Designing a nanobody against a Polaromonas ankyrin repeat protein

The target, an ankyrin repeat domain-containing protein from Polaromonas sp.: MDRAFNADSLPIVRALLASGANVNACDSNNDQLIHSVASFGDVELLTSVIAAGGNVNASNNYRVQPIQLAALWGKTAMLQALIAAGADIHTLALSGKQPIHNAAKSKSAEALKILIGAGSNVNAKDDDGRRPLDFALQSGTSEMVAVLRAAGAVTGAN

The starting nanobody, numbered sequentially along its chain: QVQLVESGGGLVQAGGSLRLSCAASGLPSNINVRGWFRQAPGKEREFVAAINSINFKAYADSVKGRFTISRDNSKNTQYLQMNSLKPEDTAVYYCAAGPPYYFGYDDGDVYWGQGTQVTVSS

Predicted starting complex, target first:
């Protein structure tokens, strides 16, 4: 399944940044512009937000950071750019999930490979004791399962 | 009880326009991303558009420039304005609502409408 996202927000975001708007303003879930960029934007926009003072490790009310959103949406270029910019690959959301759990839900084996290559723990448990392989077996692809098993992943049931 | 109810579908000539609406009720407060998906016969459901709580919008490449998503928070309703319709836009259109980090994937708290048929004749 190929999915392409094109955000029509890029000119608007560039205009806001040029006008001196506060890049760290947030909504009622404490989502900031950088969370929206990680989900719906591109690497050029990420670079602009960071240059304007955006926090690569900003947490919302769920303790979700931009890297978890890029991982969940399978946005591999964004994921690589966030890692290069110092995103915490081990960050914990309120559910105890780390970016590798989100990538295991993304249907993108490439997102998993990126996080594994960056040093993510393939056997990290969330608060329910579930590991990345548990998510890939439930709703992922055979390629994702193979990638995780090759890296030493096991199920959380044992 | 969560409900998402689509309306505004129908038959339209190629090049025409339709506006879909989706009235929501009972959504938990953490459900603040709205979207539209579509499914043509024999195909997987595909992403069309999404809008977040600060009006960031994303579109599938196939609809960019022709479709516009919007929302009216006072009516708890989201809209899809579909212009320059093509026969390949024929599908059942579903509205969706989800939390910021689960939207668009099959696990967790994504809510779906029943769907509304859009048929574009050549």
């Amino acid at each position: 399944m190929d999915r392409a996202f094109n955000a029509d927000s890029l000119p608007i975001v560039r205009a806001l940044l040029a006008s001196g708007a506060n890049v760290n303003a947030c909504d009622s879930n404490n989502d900031q512009l950088i969370h929206s960029v990680a989900s719906f934007g591109d690497v050029e926009l990420l670079t602009s937000v960071i240059a304007a003072g955006g926090n690569v490790n900003a947490s919302n009310n769920y303790r979700v950071q931009p890297i978890q959103l890029a991982a969940l949406w399978g946005k591999t270029a964004m994921l690589q750019a966030l890692i290069a910019a110092g995103a915490d690959i081990h960050t914990l959301a309120l559910s105890g999930k780390q970016p590798i759990h989100n990538a295991a839900k993304s249907k993108s084996a490439e997102a998993l490979k990126i996080l594994i290559g960056a040093g993510s723990n393939v056997n990290a448990k969330d608060d329910d004791g579930r590991r990345p392989l548990d998510f890939a077996l439930q709703s992922g692809t055979s390629e994702m399962v193979a990638v995780l098993r090759a890296a030493g992943a096991v199920t959380g049931a044992n | 009880q969560v409900q998402l109810v689509e309306s505004g579908g129908g038959l339209v000539q190629a090049g025409g326009s339709l506006r879909l609406s989706c009235a929501a009720s009972g959504l938990p407060s953490n459900i603040n991303v709205r979207g539209w998906f579509r499914q043509a016969p024999g195909k997987e459901r595909e992403f069309v558009a999404a809008i977040n709580s600060i009006n960031f919008k994303a579109y599938a490449d196939s609809v960019k420039g022709r479709f516009t998503i919007s929302r009216d928070n006072s009516k708890n309703t989201q809209y899809l304005q579909m212009n320059s319709l093509k026969p390949e836009d024929t599908a059942v259109y579903y509205c969706a609502a989800g939390p910021p980090y689960y939207f668009g994937y099959d696990d967790g708290d994504v809510y779906w409408g029943q769907g509304t048929q859009v048929t574009v004749s050549s």

All structures and binding effects described here are computed, not measured.

1. Q: What does Phe103Asp do in the nanobody's CDR3 loop? A: It is predicted to impair binding. Phe103 rests against the target's Trp73, and a small, charged aspartate is probably a poor partner for that broad ring. The mutant has no reliable pose, and the starting design remains the parent.

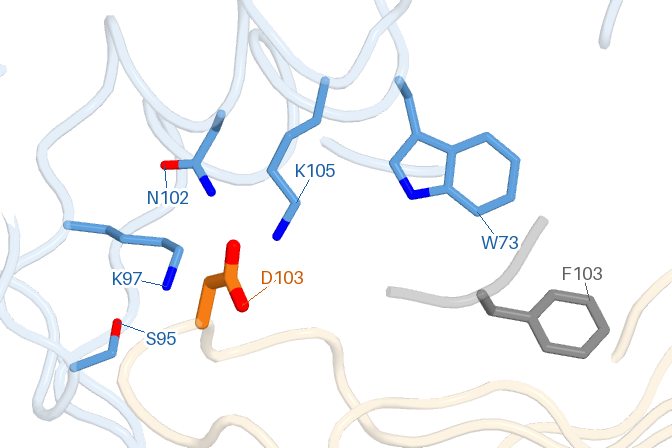
Phe103Asp overlaid on the parent's pose near target Trp73 and Lys105, with the old side chain gray, the new one orange and target residues blue. Each close-up shows one of several predicted models, with close polar atoms joined by dashes; the description keeps to bonds found in a majority of the models.

2. Q: How do Asn52Gln and Ser53Ala in CDR2 fare alongside Asp107Tyr in CDR3? A: The mutant comes out behind in the prediction. In the parent, Asn52 and Ser53 hydrogen-bond to the target's Ser36 and Asp27, respectively, and Asp107 forms a salt bridge with its Lys105. Alanine lacks the hydroxyl and tyrosine the charge, but without a dependable pose or separate tests, the loss cannot be assigned.

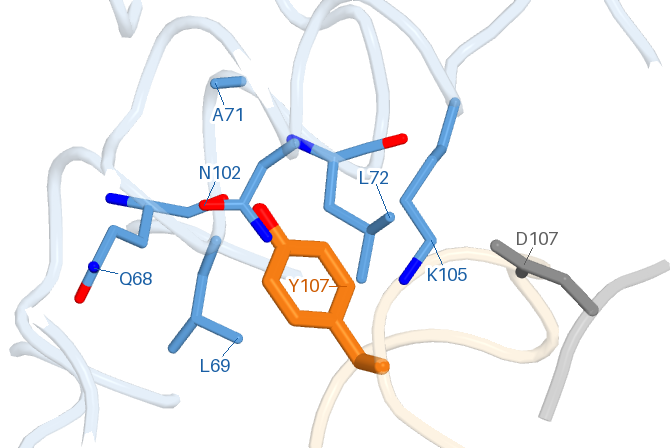
Asp107Tyr overlaid on the parent's pose, with target Leu72, Asn102 and Lys105.

3. Q: What about Asn52Asp in CDR2 with Tyr101Met and Gly104Pro in CDR3? A: Predicted binding is stronger, and this mutant becomes the parent. Asp52 keeps the hydrogen bond to the target's Ser36 and the contact with Phe40. Met101 retains target Val64 but gives up Tyr62 and Leu69. Pro104 lies against target Leu72 and Trp73, whereas glycine only grazed Arg3. Elsewhere, the nanobody's Phe56 trades target Leu33 for Leu45, and its Lys57 loses a backbone hydrogen bond to target Ser9. This comparison cannot divide the credit.

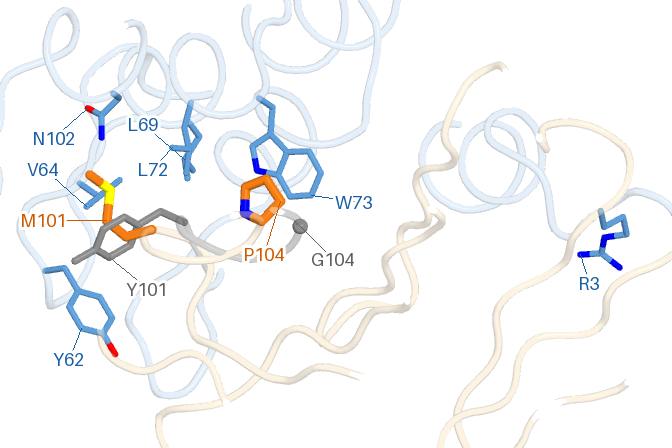
Tyr101Met and Gly104Pro, with target Tyr62, Val64, Leu72 and Trp73.

4. Q: What happens with Phe103Tyr? A: It scores far below the parent, with no trustworthy pose. Tyrosine adds only a hydroxyl to the ring that meets the target's Trp73, so the site may lack room or a partner for a polar tip.

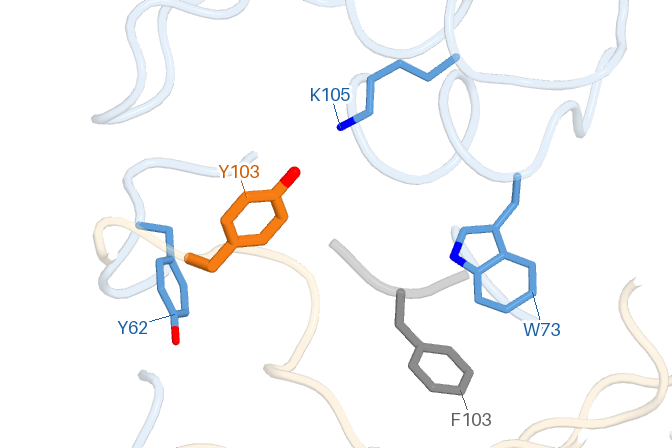
Phe103Tyr overlaid on the parent's pose, with target Tyr62, Trp73 and Lys105.

5. Q: How does Asp109Tyr, late in CDR3, perform? A: It is predicted to diminish binding sharply, leaving the pose uncertain. Asp109 has no lasting contact with the target, so the contacts do not explain the drop.

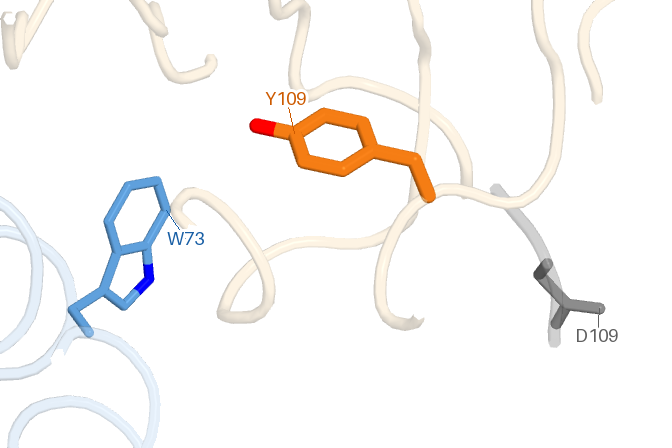
Asp109Tyr overlaid on the parent's pose, with target Trp73.

6. Q: And Phe103Val? A: Predicted binding is much weaker, and no convincing pose emerges. Valine is hydrophobic but short and branched, and probably cannot cover the target's Trp73 as a flat phenyl ring does.

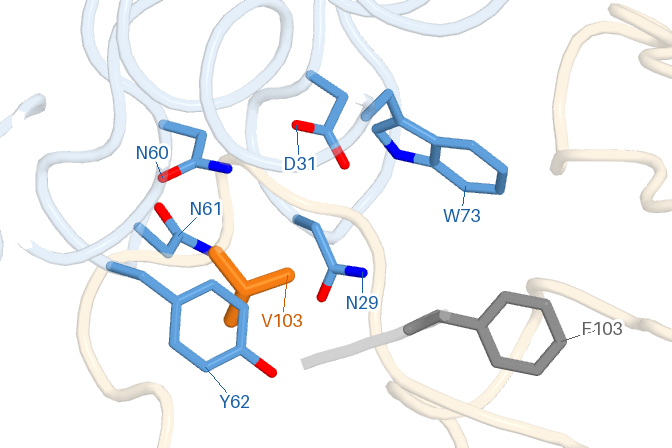
Phe103Val overlaid on the parent's pose, with target Tyr62 and Trp73.

7. Q: What comes of Asn30Arg in CDR1 with Ala50Leu and Ser53Ile in CDR2? A: The mutant comes out far behind in the prediction. Asn30 hydrogen-bonds to the target's Asn29 and Tyr62, Ala50 sits against its Phe40, and Ser53 bonds to its Asp27. All three replacements are larger, so crowding or lost hydrogen bonds are plausible, though the pose is too uncertain to tell.

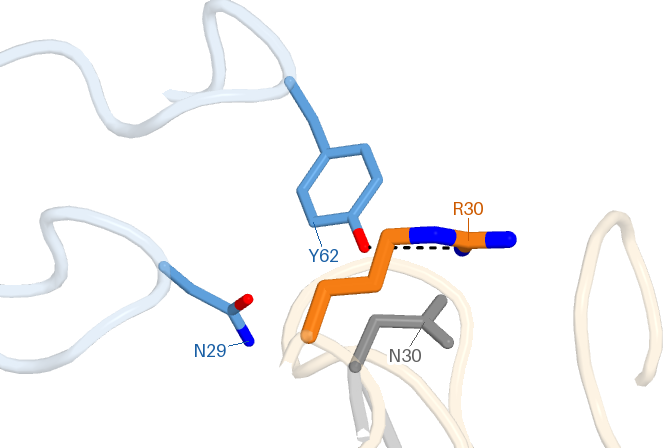
Asn30Arg, with target Asn29 and Tyr62.

8. Q: How does CDR3 respond to Pro100Ser, Met101Tyr and Phe103Tyr? A: This combination scores far below the parent and has no dependable pose. Pro100 only brushes the target, while Met101 meets its Val64 and Phe103 its Trp73. Phe103Tyr alone already causes a large drop, so we learn little about the other two substitutions.

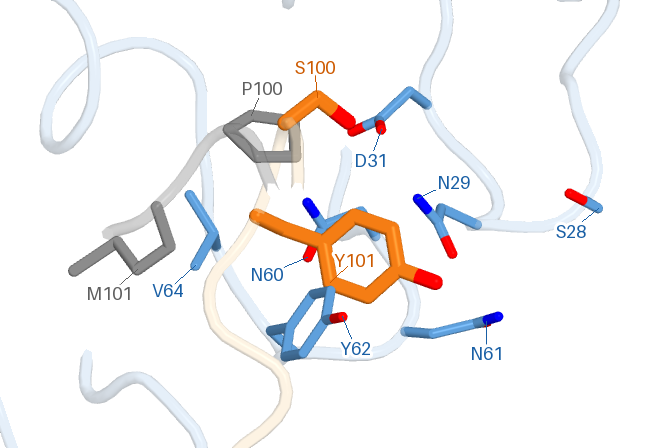
Met101Tyr and Pro100Ser overlaid on the parent's pose, with target Asp31, Tyr62 and Val64.

9. Q: What is the effect of Pro104Gly? A: It is predicted to impair binding severely, and the pose becomes unreliable. Restoring glycine removes the ring that lies against the target's Leu72 and Trp73, and probably loosens the loop. Tested alone, it shows that this parent depends on Pro104 in the prediction.

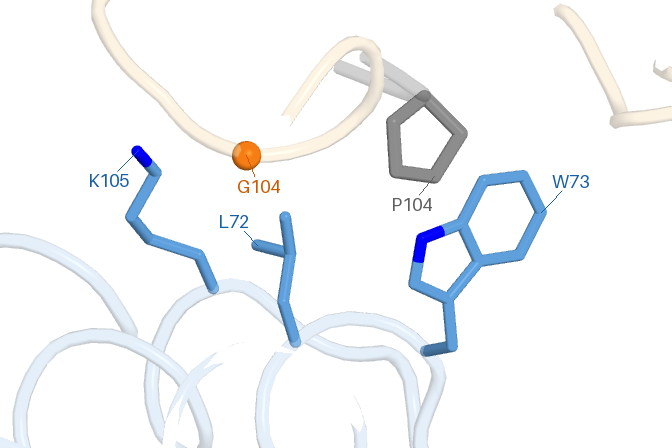
Pro104Gly overlaid on the parent's pose, with target Leu72, Trp73 and Lys105.

10. Q: Where do Asp52Gly, Ser53Glu and Tyr59Ala leave CDR2? A: Predicted binding is far weaker, with no credible pose. Glycine lacks the side chain that meets the target's Ser36 and Phe40, and glutamate could repel Asp27, the target partner of Ser53. Tyr59 only skims target Ala4 and Asn6. The individual effects remain unresolved.

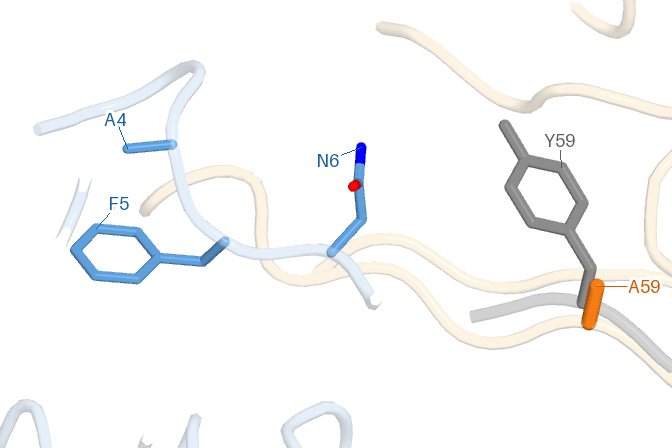
Tyr59Ala, with target Ala4, Phe5 and Asn6.

11. Q: What does Pro99Phe do in CDR3? A: It scores below the parent. Pro99 makes no persistent contact, whereas phenylalanine reaches the target's Asn29 and Tyr62, and CDR2 gains contacts with target Asp8 and Ser9. Added contacts do not account for a decline; perhaps the proline helps shape the loop.

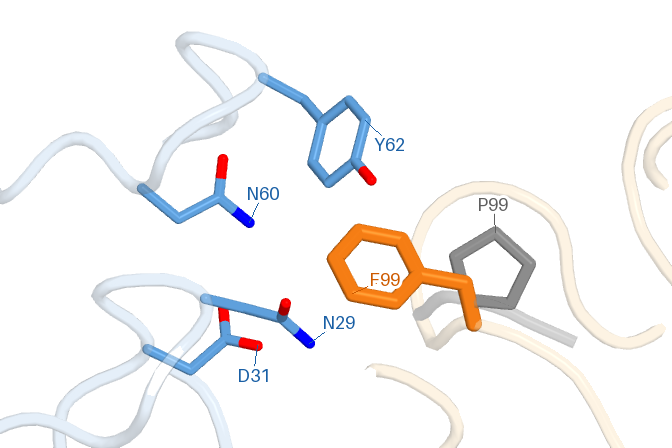
Pro99Phe, with target Asn29, Asp31 and Tyr62.

12. Q: And Pro100Met, next door? A: It is predicted to boost binding and is carried forward. Where proline made only glancing contact, methionine settles against the target's His35, Ser36 and Leu69. Its long, flexible side chain seems to fill space that proline cannot reach. The nanobody's Met101 also picks up target Tyr62, and the Phe103 backbone gains a hydrogen bond to target Trp73.

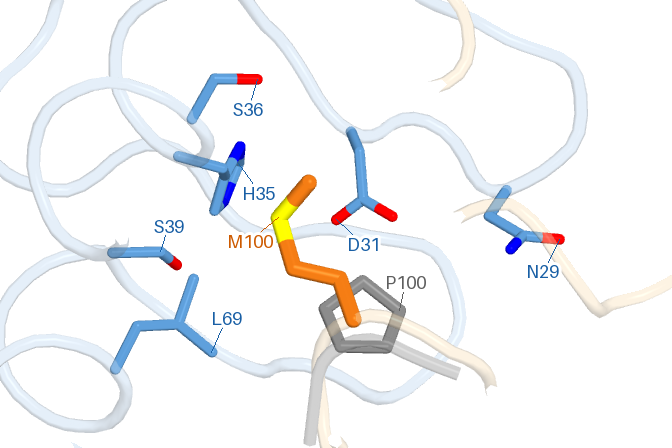
Pro100Met, with target His35, Ser36, Ser39 and Leu69.

13. Q: What follows from Ile54Leu in CDR2? A: The mutant comes out ahead in the prediction and becomes the parent. Isoleucine touches the target's Ser36, while leucine meets its Leu33 instead. Moving the branch point apparently gives this hydrophobic side chain a better-matched neighbour. The nanobody's Pro104 also renews its contact with target Leu72.

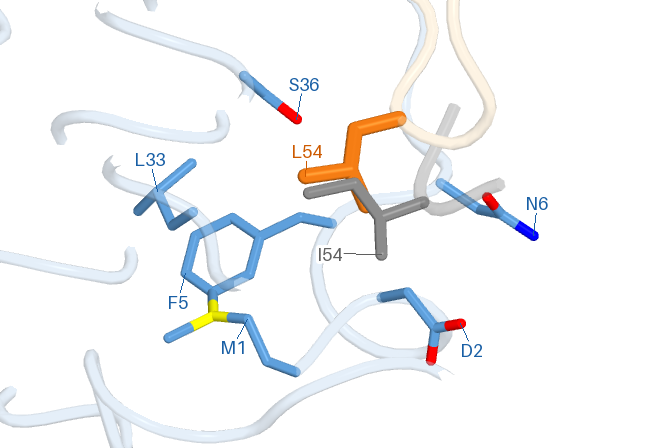
Ile54Leu, with target Phe5, Leu33 and Ser36.

14. Q: How does Asp106Phe fare in CDR3? A: Predicted binding is essentially unchanged, so the parent stays. Neither side chain engages the target consistently, which may explain the tolerance. A new contact between the nanobody's Ala58 and target Trp73 brings no clear benefit.

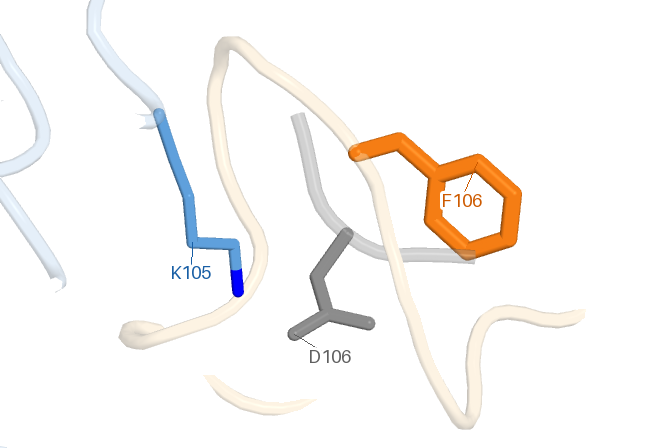
Asp106Phe, with target Lys105.

15. Q: What about the neighbouring Tyr105Arg? A: It is predicted to diminish binding. Tyr105 lies against the target's Ser106 and Lys107. Arginine keeps Ser106 and hydrogen-bonds to the backbone of target Lys105, but loses Lys107 and brings its positive charge close to target Arg3. Repulsion and lost packing probably outweigh the new bond.

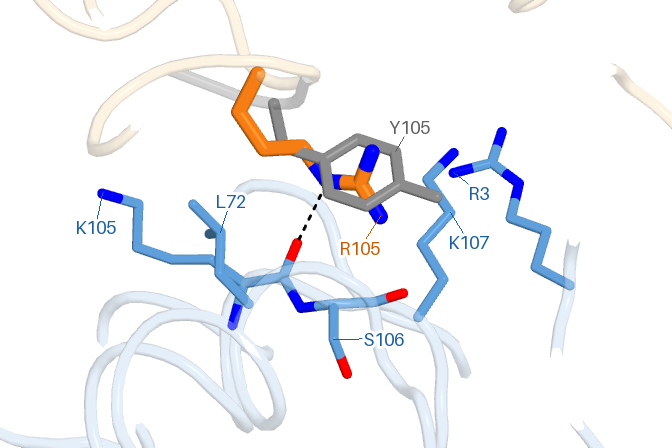
Tyr105Arg, with target Arg3, Lys105, Ser106 and Lys107.

16. Q: What do Met101Tyr, Tyr102Ser and Asp109Tyr do together in CDR3? A: They score about level with the parent, which is kept. Tyr101 meets the target's Tyr62 and Val64 just as methionine does. Ser102 loses a faint contact with target Leu72, Tyr109 finds no stable partner, and the nanobody's Asn30 loses its hydrogen bond to target Tyr62. Asp109Tyr alone was very costly in an earlier parent, so its effect seems to depend on context.

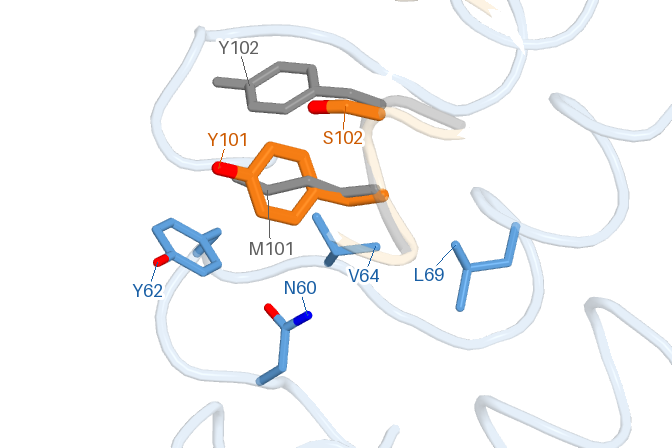
Met101Tyr and Tyr102Ser, with target Tyr62, Val64 and Leu69.

17. Q: How does Tyr102Leu compare? A: Predicted binding is weaker. Tyr102 only grazes the target's Leu72, and leucine makes no lasting contact. Serine loses that same touch in the previous mutant without a net cost, so the contacts offer no clear explanation.

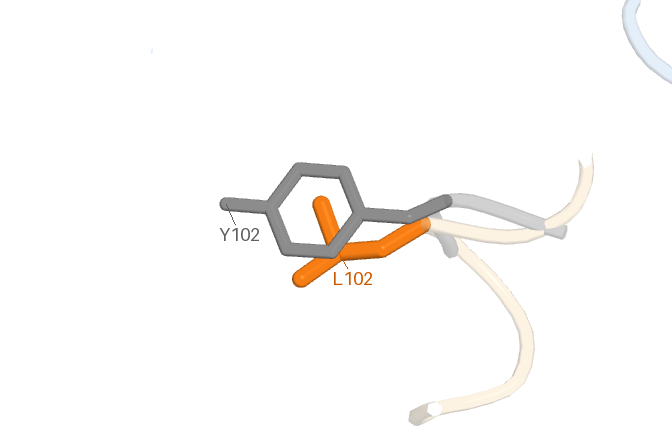
Tyr102Leu, with no target residue close enough to draw.

18. Q: What does Phe103Arg do? A: It scores far below the parent and yields no reliable pose. Arginine can stack on tryptophan, but here a flexible, charged side chain appears unable to replace the phenyl ring against the target's Trp73.

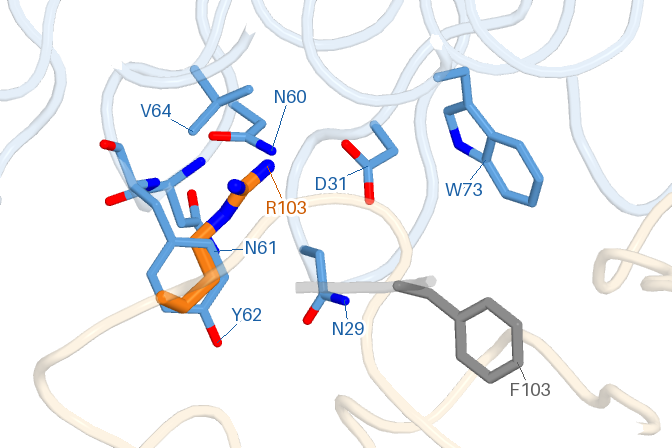
Phe103Arg overlaid on the parent's pose, with target Asp31, Tyr62 and Trp73.

The best design is mutant 13, which carries Asn52Asp, Ile54Leu, Pro100Met, Tyr101Met and Gly104Pro. Its predicted binding is far stronger than the starting nanobody's, and its interface is modelled with confidence.

Final sequence: QVQLVESGGGLVQAGGSLRLSCAASGLPSNINVRGWFRQAPGKEREFVAAIDSLNFKAYADSVKGRFTISRDNSKNTQYLQMNSLKPEDTAVYYCAAGPMMYFPYDDGDVYWGQGTQVTVSS

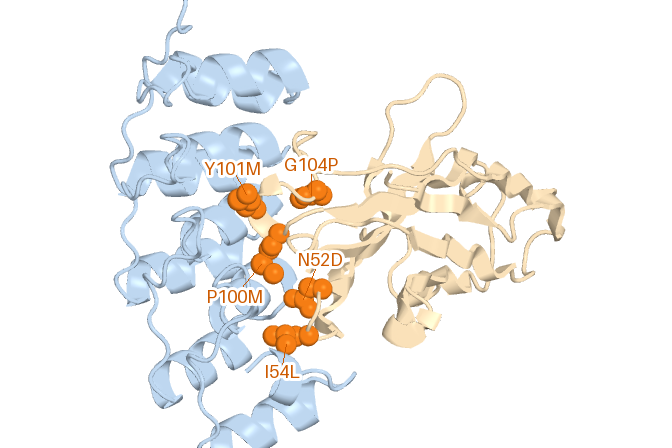
The final complex, with the target pale blue, the nanobody pale orange and side chains that differ from the start as orange spheres.

For this target, the predictions favor hydrophobic side chains closely fitted to its helices. In CDR3, that means Phe103 against the target's Trp73, Pro104 against its Leu72 and Trp73, and a long Met100 reaching its His35, Ser36, Ser39 and Leu69. Methionine or tyrosine at position 101 can cover target Tyr62 and Val64, while the uncharged ring of Tyr105 suits target Ser106 and Lys107.

In CDR2, the favored design places Leu54 on target Leu33 and spreads Phe56, never varied here, across a patch including target Val13, Val37, Phe40 and Leu45. Target Phe40 also meets the nanobody's Val33, Ala50, Asp52 and Ala58. Short polar side chains supply hydrogen bonds: Asp52 to target Ser36, Asn30 to target Tyr62, and Asn32 to target Asp27 and Asp31. Framework residues contribute too, with Phe47 on target Trp73 and Glu44 forming a salt bridge with target Lys107.

The predictions argue against replacing the nanobody's Phe103, even with tyrosine, and against glycine at 104, arginine at 105, phenylalanine at 99 and leucine at 102. Asp109 and Ser53 call for caution, although Ser53 was only changed in combinations. Extra contacts alone are not enough: the predictions favor side chains whose shape and charge suit the target surface beside them.